# A nanobody against a high-potential iron-sulfur protein

The target is high-potential iron-sulfur protein isozyme 1 from *Ectothiorhodospira mobilis*.

Target sequence: AEKLEESSAEAKALSYVHDATTSGHDSYQEGQKCINCLLYTDPSQEEWGGCAVFPGKLVNANGWCTAYVARG

Starting nanobody, numbered sequentially along its chain: QWQLVESGGGLVQAGGSLRLSCTASGFIERFYIIGWYRQTAGNEREWVALIFKDGTIKYADSVKGRFTISRDNAKNTVYLQMNSLKPEDTAVYYCTALEPDYERSEVYAYWGQGTPVTVSS

Computed backbone of the complex, before any changes:
């Protein structure tokens, strides 16, 4: 699977970044990242893993986007 | 099992319009995300328009200003109005819903069978 590009139309529209700490989005809250997002399909993937919003693509485990929902 | 049934695809000239419909077998307001993905040959499915559970709507930059997503909760139906169509909009369009299972820490994705859209120059 290919890595999601931050410059892609689908990534930009959800303000996806590979490093959550670089997000300037108003919805970002410290500590949020893909690996602790419910939509991150396999939390054992500690570097790059799948995300339900971006089928067939890999997101960075430390990334973030506006679709974030806490795993709990 | 959820069913999502799309309709409205077809052949259209560049600059034209189409309206896609997706009818669900149950209440659509329960989904965290419901909307439209599309797939071109040789590529992965990618979202183009999404409605979040809180009512927030997002469009991919490539379709913003040309496509409009809407829903009719009473009819369990989601629509995609596609205006100013371009040849690069040619794809199979899928109605898609994402439902989190917080207790199991899983997300379920439901896909329609897809409705082809061809935009000729």
């Amino acid at each position: 699977a290919e890595k999601l590009e931050e410059s892609s139309a689908e990534a930009k529209a959800l303000s996806y970044v590979h490093d959550a700490t670089t997000s300037g989005h108003d919805s970002y809250q410290e500590g949020q990242k893909c690996i602790n997002c419910l939509l991150y399909t396999d939390p054992s993937q500690e570097e790059w893993g799948g995300c339900a919003v971006f089928p067939g693509k890999l997101v960075n485990a430390n990334g973030w986007c506006t679709a974030y929902v806490a795993r709990g | 099992q959820w069913q999502l049934v799309e309709s409205g695809g077809g052949l259209v000239q560049a600059g034209g319009s189409l309206r896609l419909s997706c009818t669900a077998s149950g209440f659509i307001e329960r989904f965290y995300i419901i909307g439209w993905y599309r797939q071109t040959a040789g590529n992965e499915r990618e979202w183009v328009a999404l409605i979040f559970k809180d009512g927030t709507i997002k469009y991919a930059d490539s379709v913003k200003g040309r496509f409009t997503i809407s829903r009719d909760n009473a009819k369990n139906t989601v629509y995609l109005q596609m205006n100013s169509l371009k040849p690069e909009d040619t794809a199979v369009y899928y109605c898609t819903a994402l439902e989190p299972d917080y207790e199991r820490s899983e997300v379920y994705a439901y896909w329609g069978q897809g409705t082809p859209v061809t935009v000729s120059s």

Every structure here, and every verdict on whether binding rises, falls or holds, comes from computation rather than measurement.

## CDR3 and the target's C-terminus

What happens when the binder's CDR3 loop takes the replacements L98I and S105R? The mutant is predicted to bind better and becomes the running best. Ile98 lies against the target's Ala52 and Val53, as leucine did. Arg105 keeps the hydrogen bond from its own backbone to target Arg71 and adds one to the backbone of the target's last residue, Gly72. Either the added bond or isoleucine's different branching could be responsible.

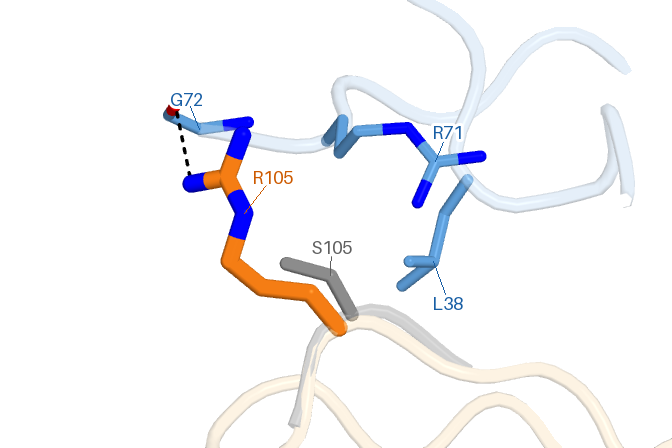
S105R is shown near target Leu38, Arg71 and Gly72, with the old side chain gray, the new one orange and target residues blue. Only one of the repeated predictions is pictured each time, with dashes for its possible hydrogen bonds; a bond that most other predictions lack is treated as absent in the text.

How do P100V, Y102R and R105D fare on top of that? Predicted affinity increases slightly, and all three are carried forward. Val100 preserves proline's contact with target Leu38, while Arg102 touches target Val69 but gives up tyrosine's reach to Leu38. Asp105 retains the Gly72 bond and settles against target Leu38 and Arg71. Elsewhere, binder Val107 gains Leu38 and loses Ala52, and binder Tyr32 leaves target Leu39. An acid plausibly suits the positive Arg71 better than another arginine does, although that effect is not isolated.

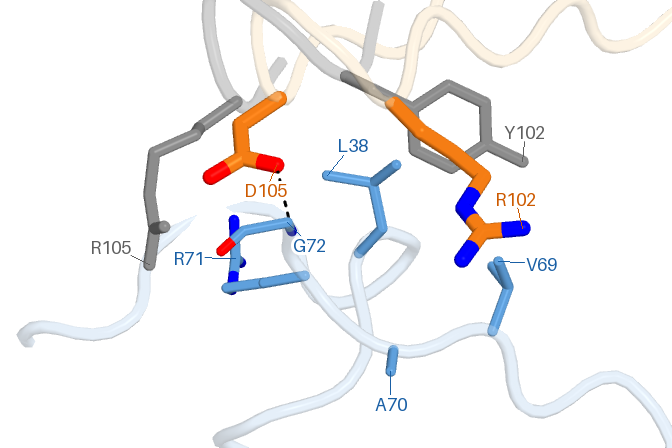
R105D and Y102R appear with target Leu38, Val69, Arg71 and Gly72.

Does it matter if neighboring charges trade places, through R102E and E103R? Predicted affinity is essentially unchanged, so the running best stands. Glu102 meets target Val69 as arginine did, and binder position 103 has no lasting contact in either form. Binder Val100 lets go of target Leu38, and binder Asp105 no longer rests on target Arg71, at no evident net cost.

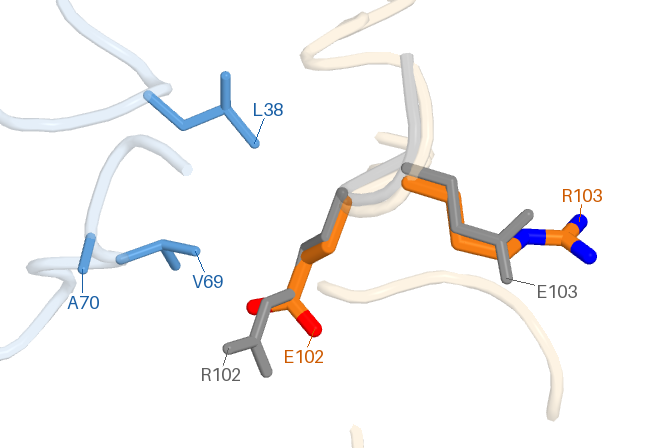
R102E and E103R are drawn with target Leu38, Val69 and Ala70.

## CDR2 and the flanks of CDR3

What about more hydrophobic side chains, with K58I in CDR2 and V107F in CDR3? This pair is computed to be slightly unfavorable and is left behind. Lys58 lay against Leu14 in the target's helix, whereas Ile58 meets the adjacent Ala13. Phe107 keeps valine's contacts with target Leu38 and Leu39 and extends to Thr41 and Ala52. Binder Tyr32 gains packing against target Leu39 and Ala67, while binder Asp105 loses Leu38. Touching more of the target does not guarantee a better fit.

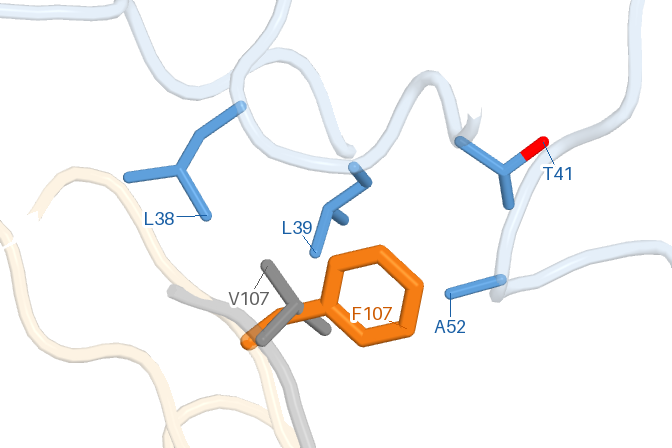
V107F is shown among target Leu38, Leu39, Thr41 and Ala52.

Suppose the conservative replacements K53R and E99D accompany R102E: what follows? The modelled interface is about as good as before, and none is adopted. Binder positions 53 and 99 form no stable contact before or after. Glu102 again reaches target Val69, and binder Val100 again loses target Leu38. Arginine and glutamate both offer a hydrocarbon stem to a valine, which may explain why charge matters so little here.

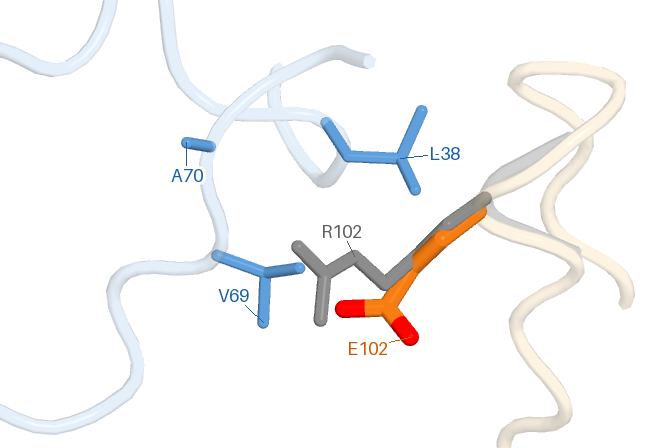
R102E appears beside target Leu38, Val69 and Ala70.

What does A109T, later in CDR3, do alone? Predicted affinity increases, making this mutant the running best. Alanine had no persistent target contact, and threonine only grazes target Ala52. The gain belongs to this replacement, but so faint a contact hardly explains it. One possibility is that the branched side chain steadies the loop.

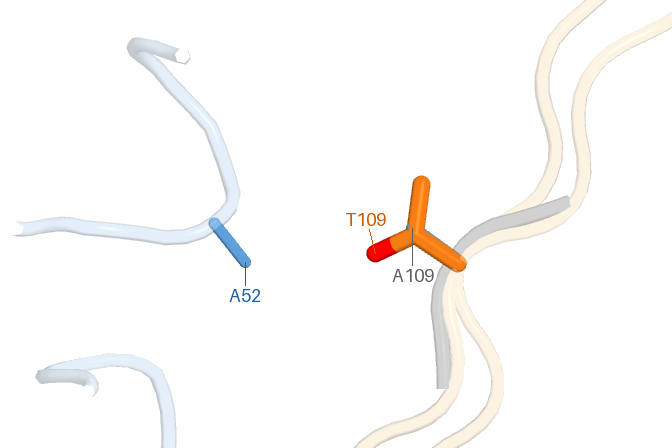
A109T is drawn with target Ala52.

## The CDR loops and the surface around target Leu38

How does the loop respond to R102Y, D105G and V107P together? The mutant is predicted to bind worse and is set aside. Tyr102 touches target Leu38 as well as Val69, but lacks the hydrogen bond that Arg102 makes to the target's Ala70 backbone in the running best. Gly105 bonds through its backbone to target Arg71, giving up aspartate's packing and its bond to Gly72. Pro107 keeps target Leu39 and exchanges Leu38 for Ala52. Binder Tyr32 regains Leu39, while a salt bridge between binder Asp61 and target Lys12 disappears. Flexible glycine and rigid proline could each reshape the loop.

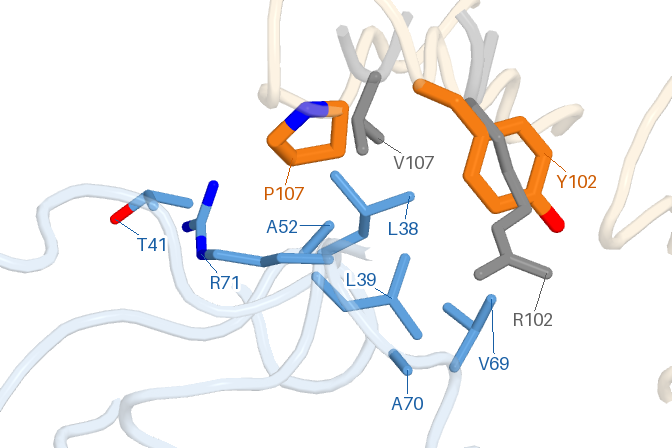
R102Y and V107P are shown with target Leu38, Leu39, Ala52, Val69 and Ala70.

What would you expect from F31I in CDR1 with K53R in CDR2? Predicted affinity decreases slightly, and neither is kept. These positions have no settled contact with the target in either design, yet the bridge from binder Asp61 to target Lys12 and the bond from binder Arg102 to target Ala70 are lost. The effect is presumably indirect.

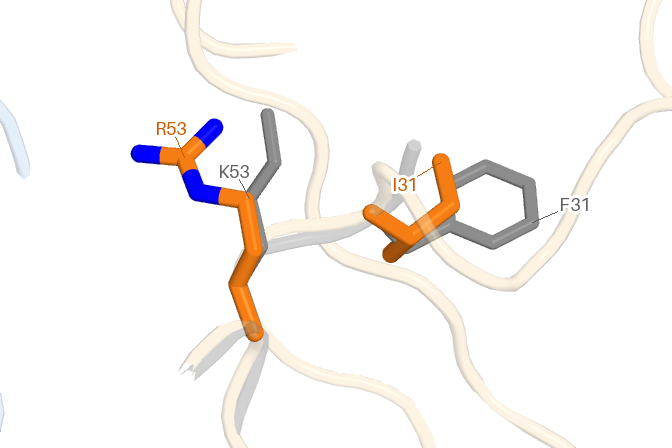
F31I and K53R are shown with no target residue near enough to draw.

And if E106F turns an acid in CDR3 into an aromatic residue? The replacement is computed to be roughly neutral, leaving the running best in place. Both side chains merely brush target Leu38. Binder Asp105 trades its packing and its Gly72 bond for a salt bridge with target Arg71, while the backbone of binder Arg102 bonds to that of target Gly72. Apparently the target's tail can be held in more than one way.

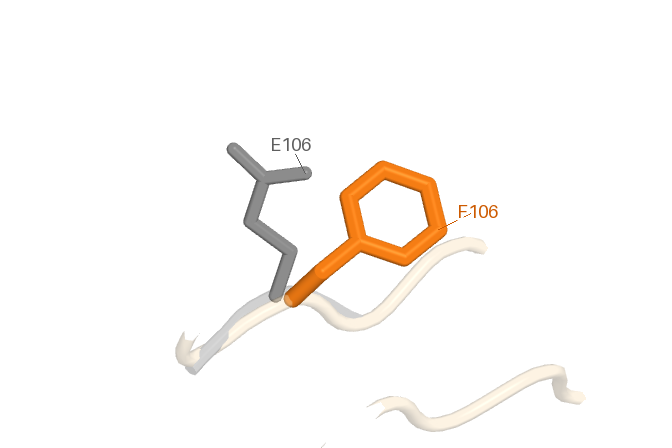
E106F appears without any target residue in drawing range.

What does R102Y do by itself? Predicted affinity holds about level, and arginine stays. Tyr102 maintains the contact with target Val69 and drops the bond to the Ala70 backbone. That bond therefore looks dispensable, and the earlier setback with R102Y, D105G and V107P more likely involves the other two replacements.

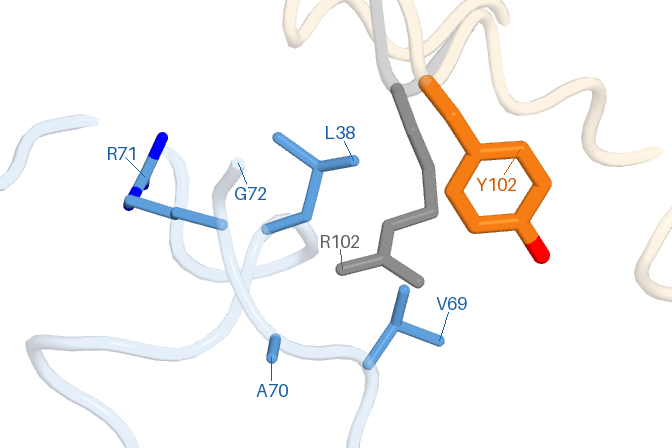
R102Y is drawn near target Leu38, Val69 and Ala70.

How does removing two charges, with D101F and R102L, play out? The mutant is predicted to bind about as well and is not taken up. Asp101 only skimmed target Leu38, and Phe101 finds no regular partner. Leu102 replaces arginine's Val69 packing and Ala70 bond with glancing contacts to target Leu38, Val69 and Ala70. This stretch of the binder seems to bear little of the load.

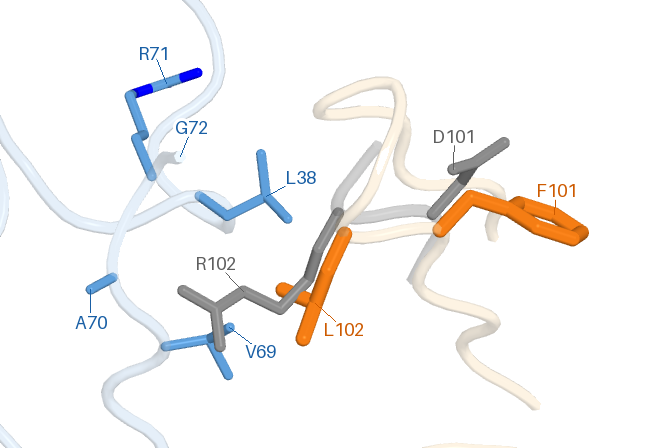
R102L and D101F appear with target Leu38, Val69 and Ala70.

## The loops and the framework face

What comes of combining I98L, R102Y and D105G? The modelled interface deteriorates sharply, so the running best remains. Leu98 holds target Ala52 but loses Val53, Tyr102 keeps only target Val69, and Gly105 retains just a trace of contact with target Leu38, releasing Arg71 and Gly72. In the binder's framework, Tyr37 loses its packing against Val53, Trp47 its bond to the target's Glu10 backbone, and Asp61 its bridge to target Lys12. Since R102Y alone is tolerated, suspicion falls on I98L, D105G or the combination.

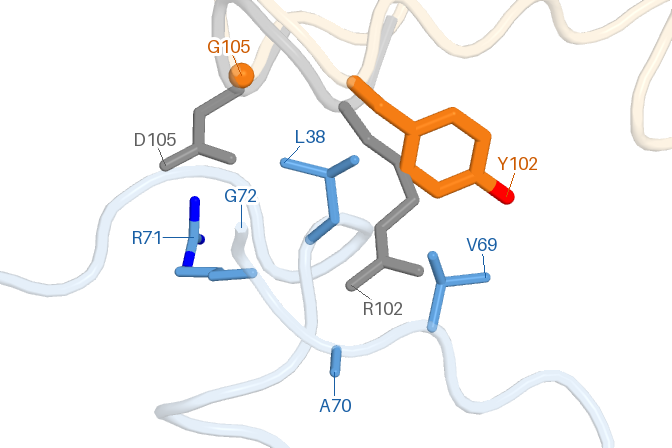
R102Y and D105G are shown with target Leu38, Val69, Arg71 and Gly72.

What if R102Y and D105G come with V107L instead? Predicted affinity decreases greatly, and the mutant is discarded. Tyr102 meets target Leu38 and Val69 without the Ala70 bond. Gly105 scarcely reaches target Leu38 and Arg71 and loses Gly72, while Leu107 keeps target Leu39 and swaps Leu38 for Ala52. Binder Tyr32 gains Leu39, but binder Tyr37 and Trp47 suffer the same losses as in the previous mutant, and binder Phe52 leaves target Leu14. Every Gly105 mutant fares worse, suggesting that a side chain here anchors the loop, though D105G is never tested alone.

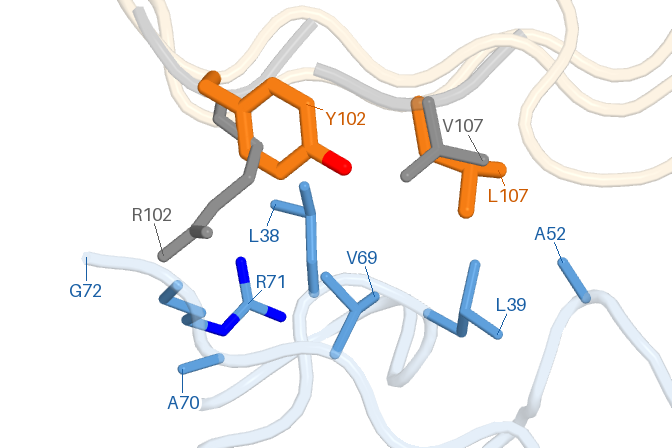
R102Y and V107L are drawn with target Leu38, Leu39, Ala52 and Val69.

Where do Y32M, R102E and V107W lead? The mutant is predicted to bind far worse and is dropped. Tyr32 hydrogen-bonded to the backbone of target Ala67 and Tyr68 and leaned on Val69; methionine, lacking the ring and hydroxyl, only grazes target Leu38 and Leu39. Glu102 moves from target Val69 and Ala70 to Leu38. Trp107 keeps valine's partners, adds target Thr41 and Ala52, and bonds to the Leu38 backbone.

The whole nanobody also sits differently. Its Glu46 reaches target Ala9, its Trp47 bonds to the target's Val53 backbone, and its Phe52 meets Val69. Meanwhile its Tyr37 loses packing with target Val53 and Pro55, and its Glu44 leaves target Gly56. Losing the tyrosine, wedging in a tryptophan, or both could drive this movement.

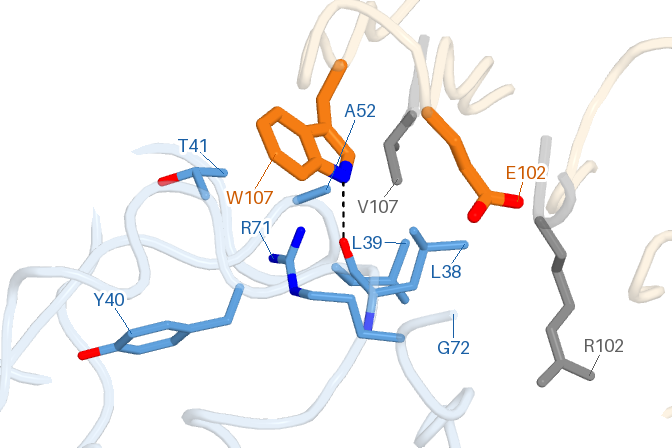
V107W and R102E appear with target Leu38, Leu39, Thr41 and Ala52.

What is the effect of D101L alone? The modelled interface neither improves nor deteriorates appreciably, so aspartate is retained. Its faint contact with target Leu38 vanishes, and leucine establishes none. As with phenylalanine here, a hydrophobic side chain seems to offer little when it has nothing to rest against.

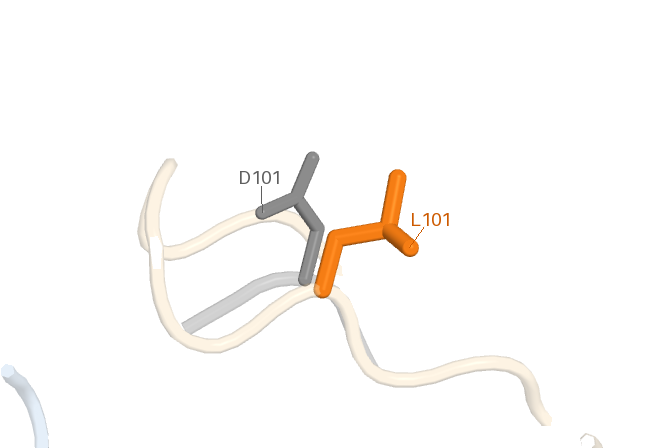
D101L is shown with no target residue close enough to include.

## What this target wants from a binder

The overall best design carries L98I, P100V, Y102R, S105D and A109T relative to the start. It is predicted to bind far better, and its interface is modelled with confidence.

Its sequence is: QWQLVESGGGLVQAGGSLRLSCTASGFIERFYIIGWYRQTAGNEREWVALIFKDGTIKYADSVKGRFTISRDNAKNTVYLQMNSLKPEDTAVYYCTAIEVDRERDEVYTYWGQGTPVTVSS

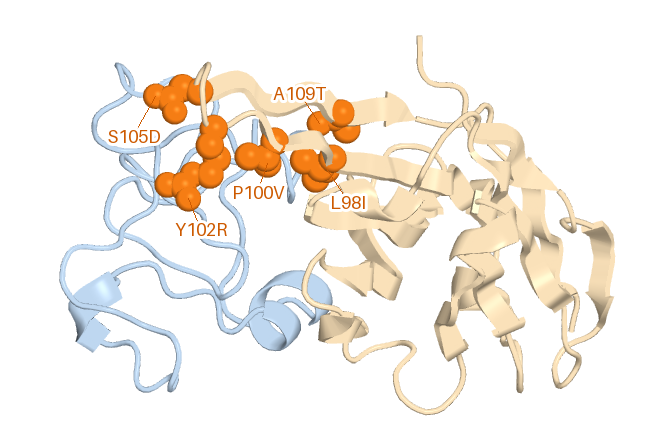
The whole final complex shows the target in pale blue and the binder in pale orange, with side chains that differ from the start as orange spheres.

The predictions favor a broad, largely hydrophobic face secured by hydrogen bonds to the target's backbone. The binder's aromatic residues supply much of it: Tyr32 at target residues 67 to 69, Tyr37 and Trp111 around target Pro55, and Trp47 and Phe52 against the target's helix, where binder Asp61 also pairs with Lys12. Of these, only Tyr32 is ever replaced, so their importance is mostly inferred from contacts.

In CDR3, the predictions favor compact, branched side chains: Ile98 against target Ala52 and Val53, Val100 and Val107 at target Leu38, and Thr109, the only isolated gain. Binder position 105 appears to want a polar side chain, such as aspartate, that engages the target's C-terminus. Positions 101, 102 and 106 accept varied chemistry.

The computed outcomes argue against combinations that put glycine at binder position 105, put proline or a larger residue at 107, or remove Tyr32. In the most damaging cases, changes in the loops also cost contacts across the framework.